# Designing a minibinder against a DUF2795 domain protein

A helical proline, its nonpolar ring set among charged neighbors, marks the site studied here on a DUF2795 domain-containing protein from Micrococcaceae. The binder is a helical miniprotein of 75 residues. All structures and binding changes here are computed, not measured, with each outcome reflecting how a structure prediction model rates that variant's interface.

Target sequence: MSTTTAVWNRALDFDALPEATSPGDIALRDVLTFHEAVRRDGLVSAIEDHLEDDEFPLPRVLAGYEYLGLDDVAEAITEARSRYVAADDDEETLEDLAREVDPTYELEDEDLSQALEGRLDKDPEDFDPVR

Starting binder: SPEYLSAEELLKGIEVLISQKGKISEEEIEERLREMGLNEKEVKTAMFFIRYPEYLDVGLRSFVEKVIERREREQ

Co-folded model of the target and the binder:
Amino acid sequence: MSTTTAVWNRALDFDALPEATSPGDIALRDVLTFHEAVRRDGLVSAIEDHLEDDEFPLPRVLAGYEYLGLDDVAEAITEARSRYVAADDDEETLEDLAREVDPTYELEDEDLSQALEGRLDKDPEDFDPVR
Amino acid sequence: SPEYLSAEELLKGIEVLISQKGKISEEEIEERLREMGLNEKEVKTAMFFIRYPEYLDVGLRSFVEKVIERREREQ
């Protein structure tokens, strides 16, 4: 198992990544949590769920994307958030928005894995050691 | 010597450096972190909090506790 794969897998397993863990692992967990929500429900729905989420607040999630060098994706999320707020909970507007905006999130698991590998190469001290 | 900053002093020192972001270079911030007693690995990690202060509430205290533990082991 590669170092990148091991770090990715433990970020998905909160029991394997206890409280007081390294900041790169925390950032990866934030990004993977939001990424999974986008893949499951679409970008607009993920934003709606995370806008007032105390455990995974959207501003911190965005910083996690920037930390991983995914600035274009962070920009897409920021734009979608602005559009979501402007829709003012109007259901028909939100449905139209989702169709227009959800495809602007362009990130596959492989792209995210490559971003993680790049950060691990640059700043390995930001992550807990892998056995 | 004051090189043995308490956990609270380390926390406050890092928060001061965050407030100086944009006013002094990252290279100068790194030097000040070394002067606070951080080793090279710890300086790199502290720079994470300098660059991404959104993470202060979830990781800084834990990081500082690890610095204290490392210093105690080296005593």
């Amino acid at each position: 198992m590669s170092t990148t794969t091991a770090v990715w897998n433990r970020a998905l397993d909160f029991d394997a990544l206890p409280e007081a863990t390294s900041p790169g692992d925390i950032a990866l967990r934030d990004v993977l949590t939001f990424h999974e929500a986008v893949r499951r429900d679409g970008l607009v729905s993920a934003i709606e769920d995370h806008l007032e989420d105390d455990e995974f607040p959207l501003p911190r999630v965005l910083a996690g994307y920037e930390y991983l060098g995914l600035d274009d994706v962070a920009e897409a999320i920021t734009e979608a958030r602005s559009r979501y707020v402007a829709a003012d909970d109007d259901e028909e507007t939100l449905e139209d928005l989702a169709r227009e905006v959800d495809p602007t999130y362009e990130l596959e698991d492989e792209d995210l894995s490559q971003a993680l590998e790049g950060r691990l190469d640059k700043d390995p001290e930001d992550f807990d050691p892998v056995r | 010597s004051p090189e043995y900053l308490s956990a609270e002093e380390l926390l406050k020192g890092i928060e001061v450096l965050i407030s100086q972001k944009g006013k002094i270079s990252e290279e100068e911030i790194e030097e000040r972190l070394r002067e606070m007693g951080l080793n090279e690995k710890e300086v790199k990690t502290a720079m994470f909090f300098i660059r991404y202060p959104e993470y202060l509430d979830v990781g800084l205290r834990s990081f500082v506790e690890k610095v204290i533990e490392r210093r105690e082991r080296e005593q």

That proline is the target's P23. In the starting model, binder helix 3 lays T45, F48 and F49 against it, while helix 4 brings E54, Y55 and V58 to the surface around the target's I26 and R60. Every substitution is in the binder, and each trial is built on and compared with the best design so far.

## The contact faces of helices 3 and 4

Q: Trial 1 makes the substitution F48H in helix 3. What happens?

A: Predicted affinity decreases. F48 packs against the target's P23 and Y67, and with histidine there the model finds no reliable pose. A smaller, more polar ring is probably a poorer partner for those nonpolar surfaces.

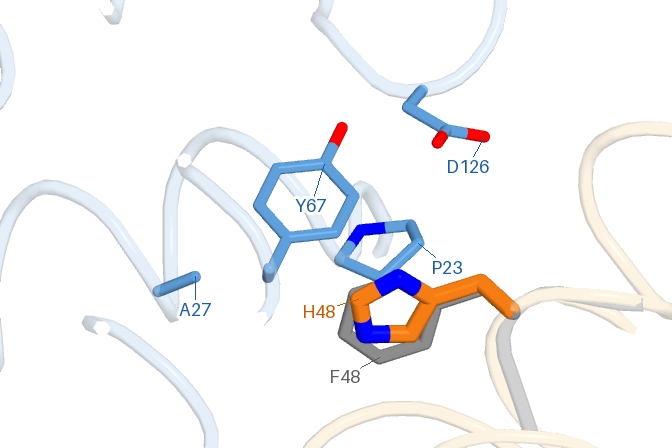
F48H near target P23, A27, Y67 and D126, with the old side chain gray, the new one orange and target residues blue. These views use one predicted model apiece and draw its polar contacts as dashes; the discussion ignores those that don't recur across predictions.

Q: Trial 2 combines K41P and F49L in helix 3 with E54Y in helix 4. How does the design fare?

A: It is expected to be a much weaker binder. Beforehand, K41 grazes the target's E125, F49 rests on P23, and E54 lies against R60 and A63. Afterward the binder cannot be placed with confidence. Proline may disrupt the helix, leucine offers less surface, and tyrosine removes a charge, but their effects cannot be separated.

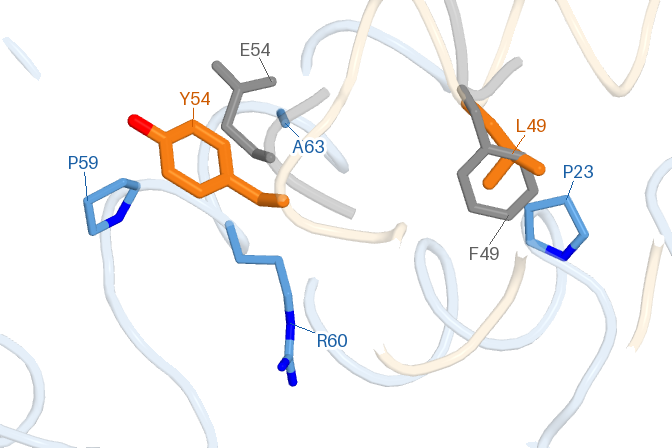
E54Y and F49L beside target P23, P59, R60 and A63.

Q: Trial 3 tries E54L alone. What is the effect?

A: Predicted affinity decreases sharply, and the pose becomes uncertain. Leucine could in principle cover the target's R60 and A63 as glutamate does, so the negative charge near R60 may be what matters, although no salt bridge is modelled there.

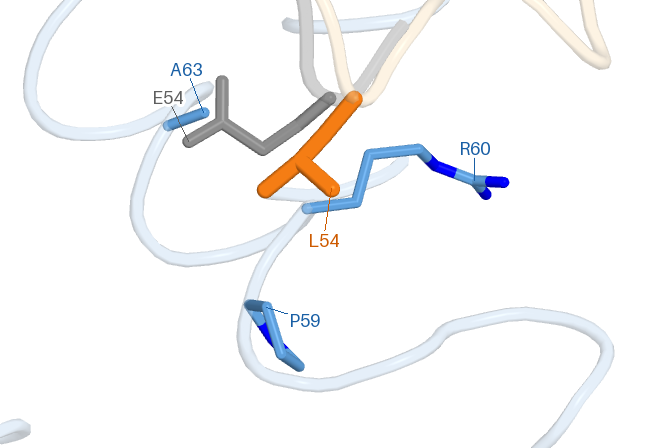
E54L with target P59, R60 and A63.

Q: Trial 4 places T45K in helix 3. What follows?

A: A weaker binder is expected. T45 sits against the target's P23, whereas the lysine packs against E125 instead, and binder K66 loses its salt bridge to the target's D128. A long, charged side chain seems a poor replacement for a compact one next to the proline.

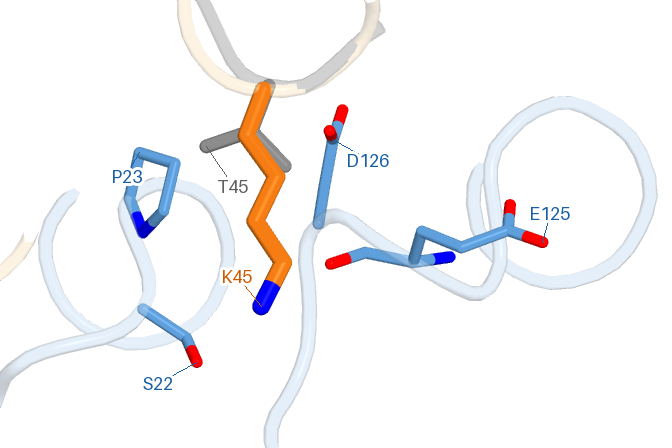
T45K among target S22, P23, E125 and D126.

## The flanking helices

Q: Trial 5 introduces K66L in helix 5. How does the prediction respond?

A: Predicted affinity decreases. K66 forms a salt bridge with the target's D128, while leucine makes no lasting contact, and binder F49 also comes away from P23. The charge pair may help hold the neighboring packing in place.

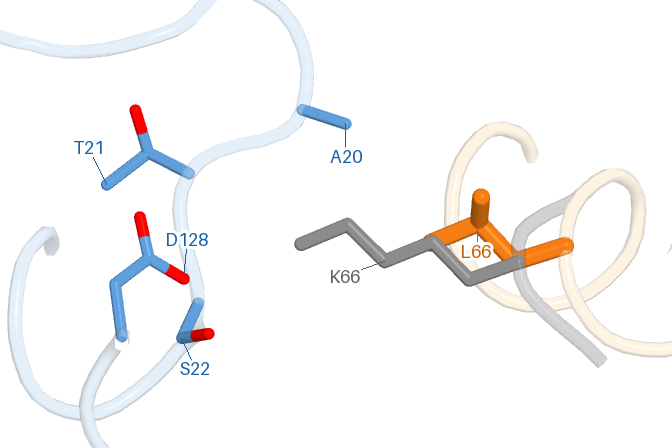
K66L near target A20, T21, S22 and D128.

Q: Trial 6 makes the substitution L11I in helix 1. What does it do?

A: Predicted affinity increases, and I11 is carried forward. Neither leucine nor isoleucine is in steady contact with the target, so contacts do not explain the gain. An effect on the binder's own packing is possible.

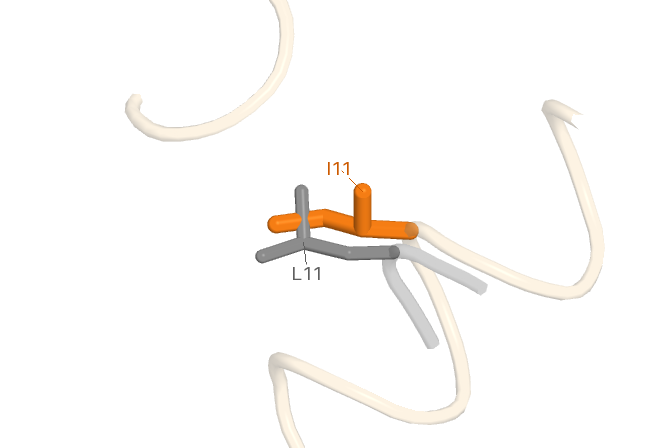
L11I, with no target residue close enough to be drawn.

## The surface around target I26, R60 and Y67

Q: Trial 7 puts V58Y into helix 4. How does it compare with the best design so far?

A: The variant is expected to be a far weaker binder. V58 packs against both I26 and R60 of the target. Tyrosine keeps R60 and even forms a hydrogen bond to it, but gives up I26. The close fit of a small hydrophobic side chain appears to be worth more than the new bond.

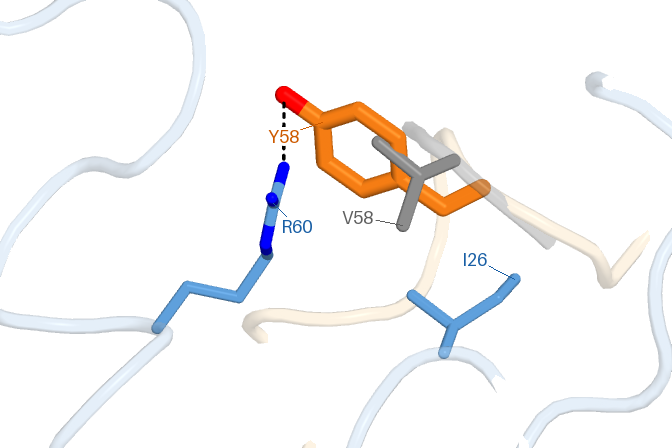
V58Y against target I26 and R60.

Q: Trial 8 tests E54R in the same helix. What is the outcome?

A: There is a large decrease in predicted affinity. Arginine retains glutamate's contacts with the target's R60 and A63 and also reaches P59, yet it puts a positive charge beside R60. Like the leucine result, this suggests that an acidic residue suits position 54.

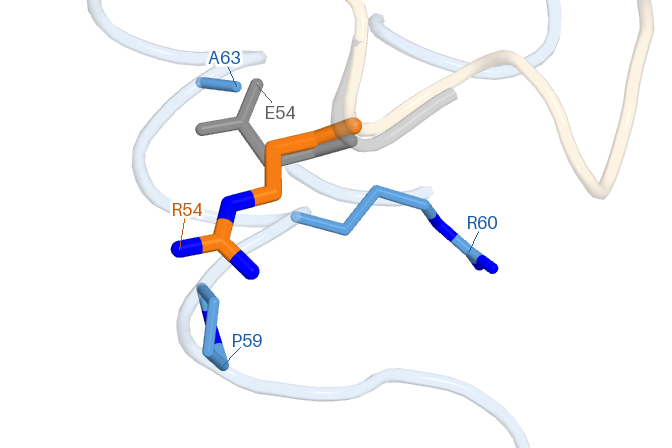
E54R alongside target P59, R60 and A63.

Q: Trial 9 joins F48Y and F49Y in helix 3 with G59E in the loop after helix 4. What results?

A: Predicted affinity decreases steeply, leaving no dependable pose. Both phenylalanines had rested on the target's P23, F48 also on Y67, and G59 had only brushed I26. The substitutions add polar groups near nonpolar surfaces, but no single one can be blamed from this trial.

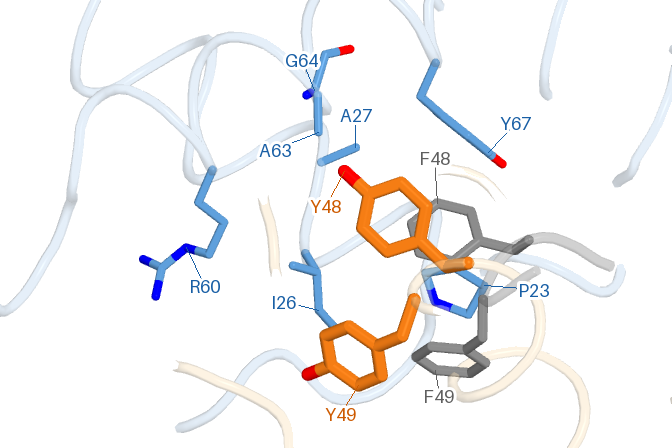
F48Y and F49Y with target P23, I26, A27, R60, A63, G64 and Y67.

Q: Trial 10 makes the substitution Y55N in helix 4. What happens?

A: A much weaker binder is expected. Y55 packs against the target's I26, A27, R60, A63 and G64, and forms hydrogen bonds to D30 and the backbone of R60 and G64. With asparagine, the model cannot settle on a pose. That side chain is presumably too short to fill the space or reach the same polar partners.

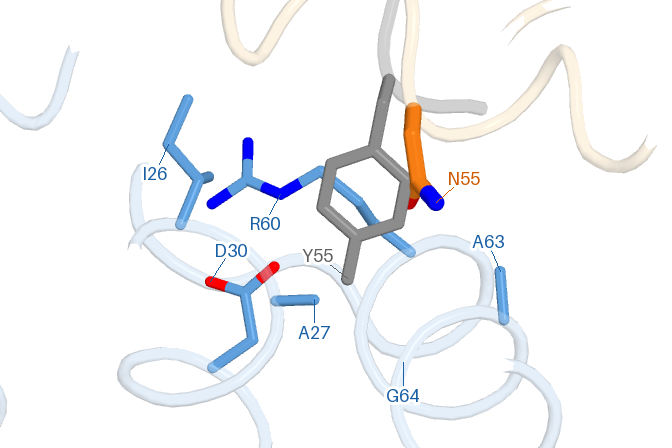
Y55N, laid onto the earlier design's pose, with target I26, A27, D30, R60, A63 and G64.

Q: Trial 11 combines E35R in helix 2, Y52R in the loop before helix 4, and S62A in helix 5. How does the design fare?

A: Predicted affinity increases, and all three substitutions are kept. Position 35 has no steady target contact before or after. Y52 had packed against the target's E66 and Y67, while R52 keeps only Y67 and sits near the like-charged R119. S62, by now just skimming the target's T21, becomes an alanine that packs against A20. Binder Y55 also loses its packing against G64.

The small nonpolar contact at A20 might help, but the contacts are a mixed picture and no substitution can take the credit alone.

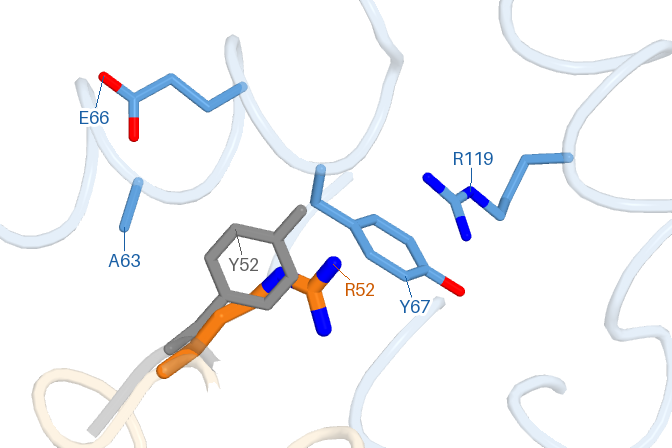
Y52R near target A63, E66, Y67 and R119.

## Helix 3 beside target P23 and E125

Q: Trial 12 tries F48Y by itself. What is the effect?

A: Predicted affinity decreases greatly, and no trustworthy pose remains. Tyrosine adds only a hydroxyl to the ring that packs against the target's P23 and Y67. Together with the histidine result, this suggests that the spot accommodates polar atoms poorly.

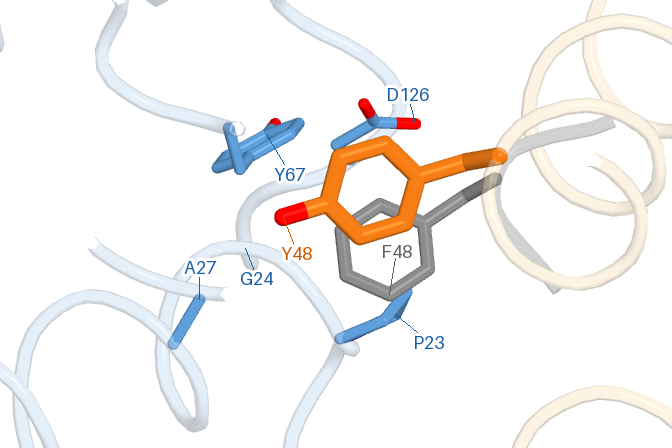
F48Y, laid onto the earlier design's pose, with target P23, G24, A27, Y67 and D126.

Q: Trial 13 introduces K44L in helix 3. What follows?

A: The design is expected to be a far weaker binder. K44 lies against the target's E125, and the leucine variant has no well-defined placement. Although the modelled contact is packing rather than a salt bridge, a positive charge probably complements this acidic stretch.

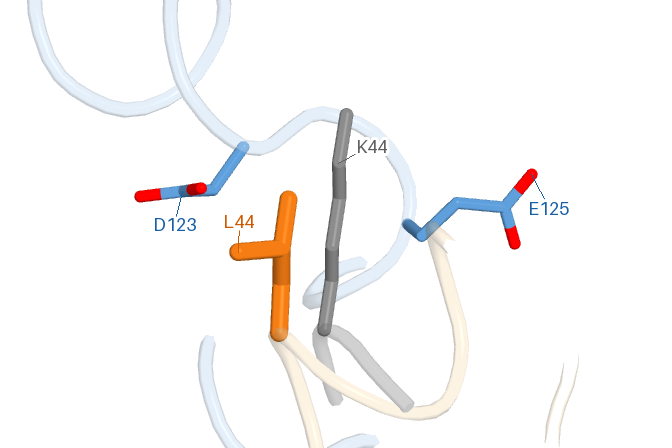
K44L beside target D123 and E125.

Q: Trial 14 makes the neighboring substitution T45V. How does the prediction respond?

A: Predicted affinity increases greatly, and V45 joins the best design so far. At this stage T45 packs against the target's P23 and forms hydrogen bonds to D126 and the backbone of E125. Valine gives up those bonds and packs against P23 and E125, while binder F48 gains contact with the target's A27.

Valine has nearly threonine's shape, with a methyl replacing the hydroxyl. Given the lysine result too, a compact, nonpolar side chain seems to fit best beside the proline.

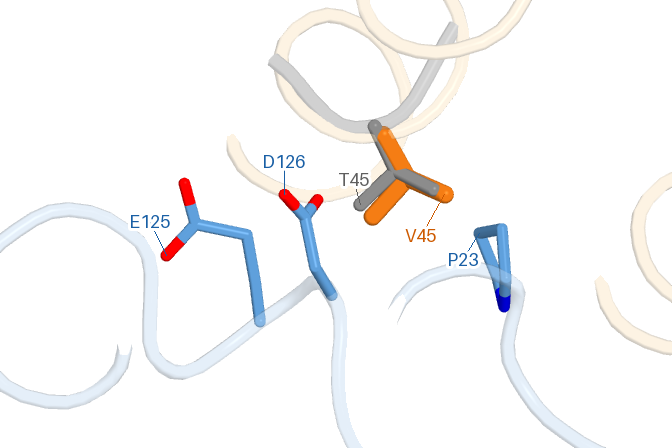
T45V with target P23, E125 and D126.

## Helix 4 and its surroundings

Q: Trial 15 combines the loop substitutions R52E and G59T with E54K in helix 4. What results?

A: A far weaker binder is expected, and the model cannot place it reliably. R52 had rested on the target's Y67 near R119, E54 on R60 and A63, and G59 lightly on I26. Glutamate at 52 might relieve repulsion with R119, but any benefit is hidden. The loss is consistent with earlier replacements of E54, though this trial does not isolate it.

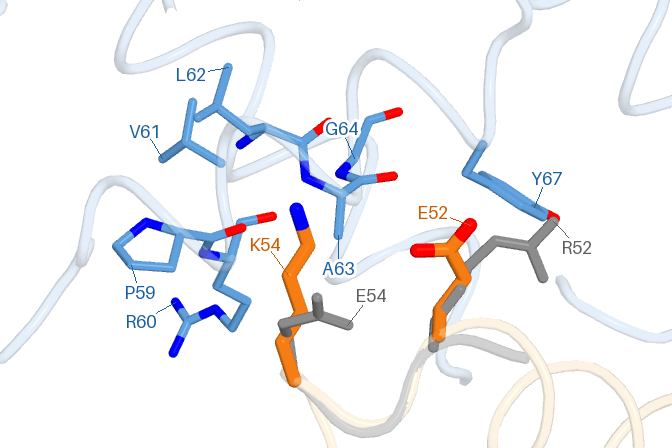
E54K and R52E, laid onto the earlier design's pose, with target P59, R60, A63 and Y67 among the residues drawn.

Q: Trial 16 pairs K44I and F48Y in helix 3 with R52K in the adjoining loop. What happens?

A: Predicted affinity decreases sharply, and the pose is left in doubt. The replaced residues had met the target's E125 (K44), its P23, A27 and Y67 (F48), and its Y67 (R52). F48Y and a hydrophobic residue at 44 each fared badly alone, so little can be inferred about R52K.

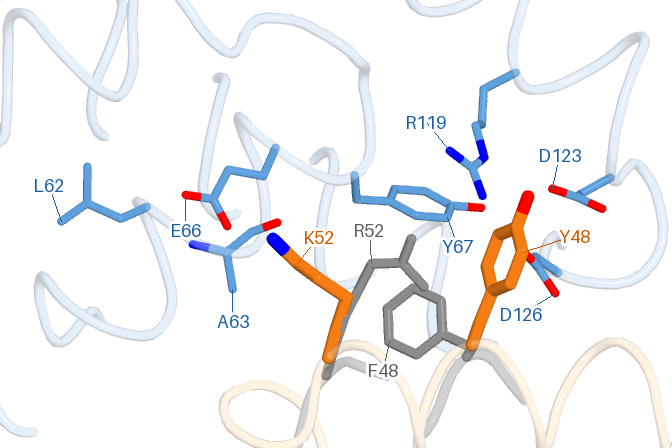
F48Y and R52K, laid onto the earlier design's pose, near target A63, E66, Y67, R119 and D126.

Q: Trial 17 brings together F48W in helix 3 with E54M and Y55F in helix 4. What is the outcome?

A: The variant is expected to be a much weaker binder, with no convincing pose. Tryptophan may crowd the target's P23, A27 and Y67, methionine removes the charge near R60, and phenylalanine lacks the hydroxyl with which Y55 can bond to D30. Any of these could contribute.

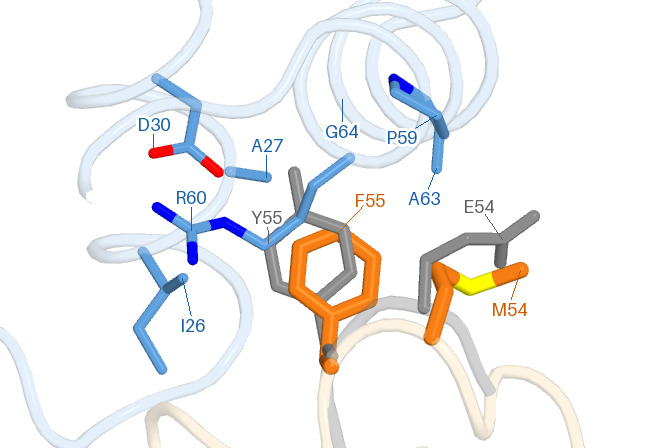
Y55F and E54M with target I26, A27, D30, P59, R60, A63 and G64.

## What this target wants from a binder

The best design overall comes from trial 14 and carries L11I, E35R, T45V, Y52R and S62A. It is expected to be a much stronger binder than the start, and its interface is modelled with confidence.

Final binder: SPEYLSAEELIKGIEVLISQKGKISEEEIEERLRRMGLNEKEVKVAMFFIRRPEYLDVGLRAFVEKVIERREREQ

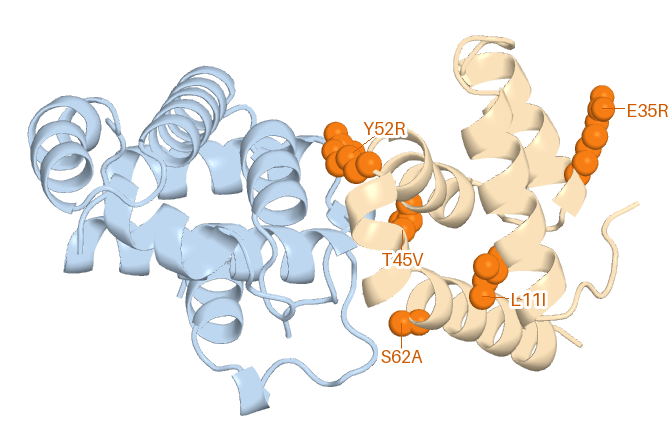
The whole final complex, with the target pale blue, the binder pale orange and side chains that differ from the start as orange spheres.

The predictions favor nonpolar cover for the target's P23, supplied by a compact valine at binder position 45 and phenylalanine at 48. F49 joins them, though it is never varied alone. On helix 4, they favor tyrosine at 55, which combines broad packing with a hydrogen bond to the target's D30, and a small hydrophobic residue at 58 against I26.

Around that center, the predictions favor complementary charges: binder E54 near the target's R60, K44 beside E125, and K66 paired with D128. In the final model, K66 also forms hydrogen bonds to the target's S22 and the backbone of A20. Binder R52 and A62 are supported only as part of a combination.

The changes to avoid, by these predictions, are polar rings at 48, a long charged residue at 45, a short side chain at 55, a bulky one at 58, and loss of the charge at 44, 54 or 66. Extra hydrogen bonds are no guarantee of higher predicted affinity on this surface, where close nonpolar fit appears to count for more.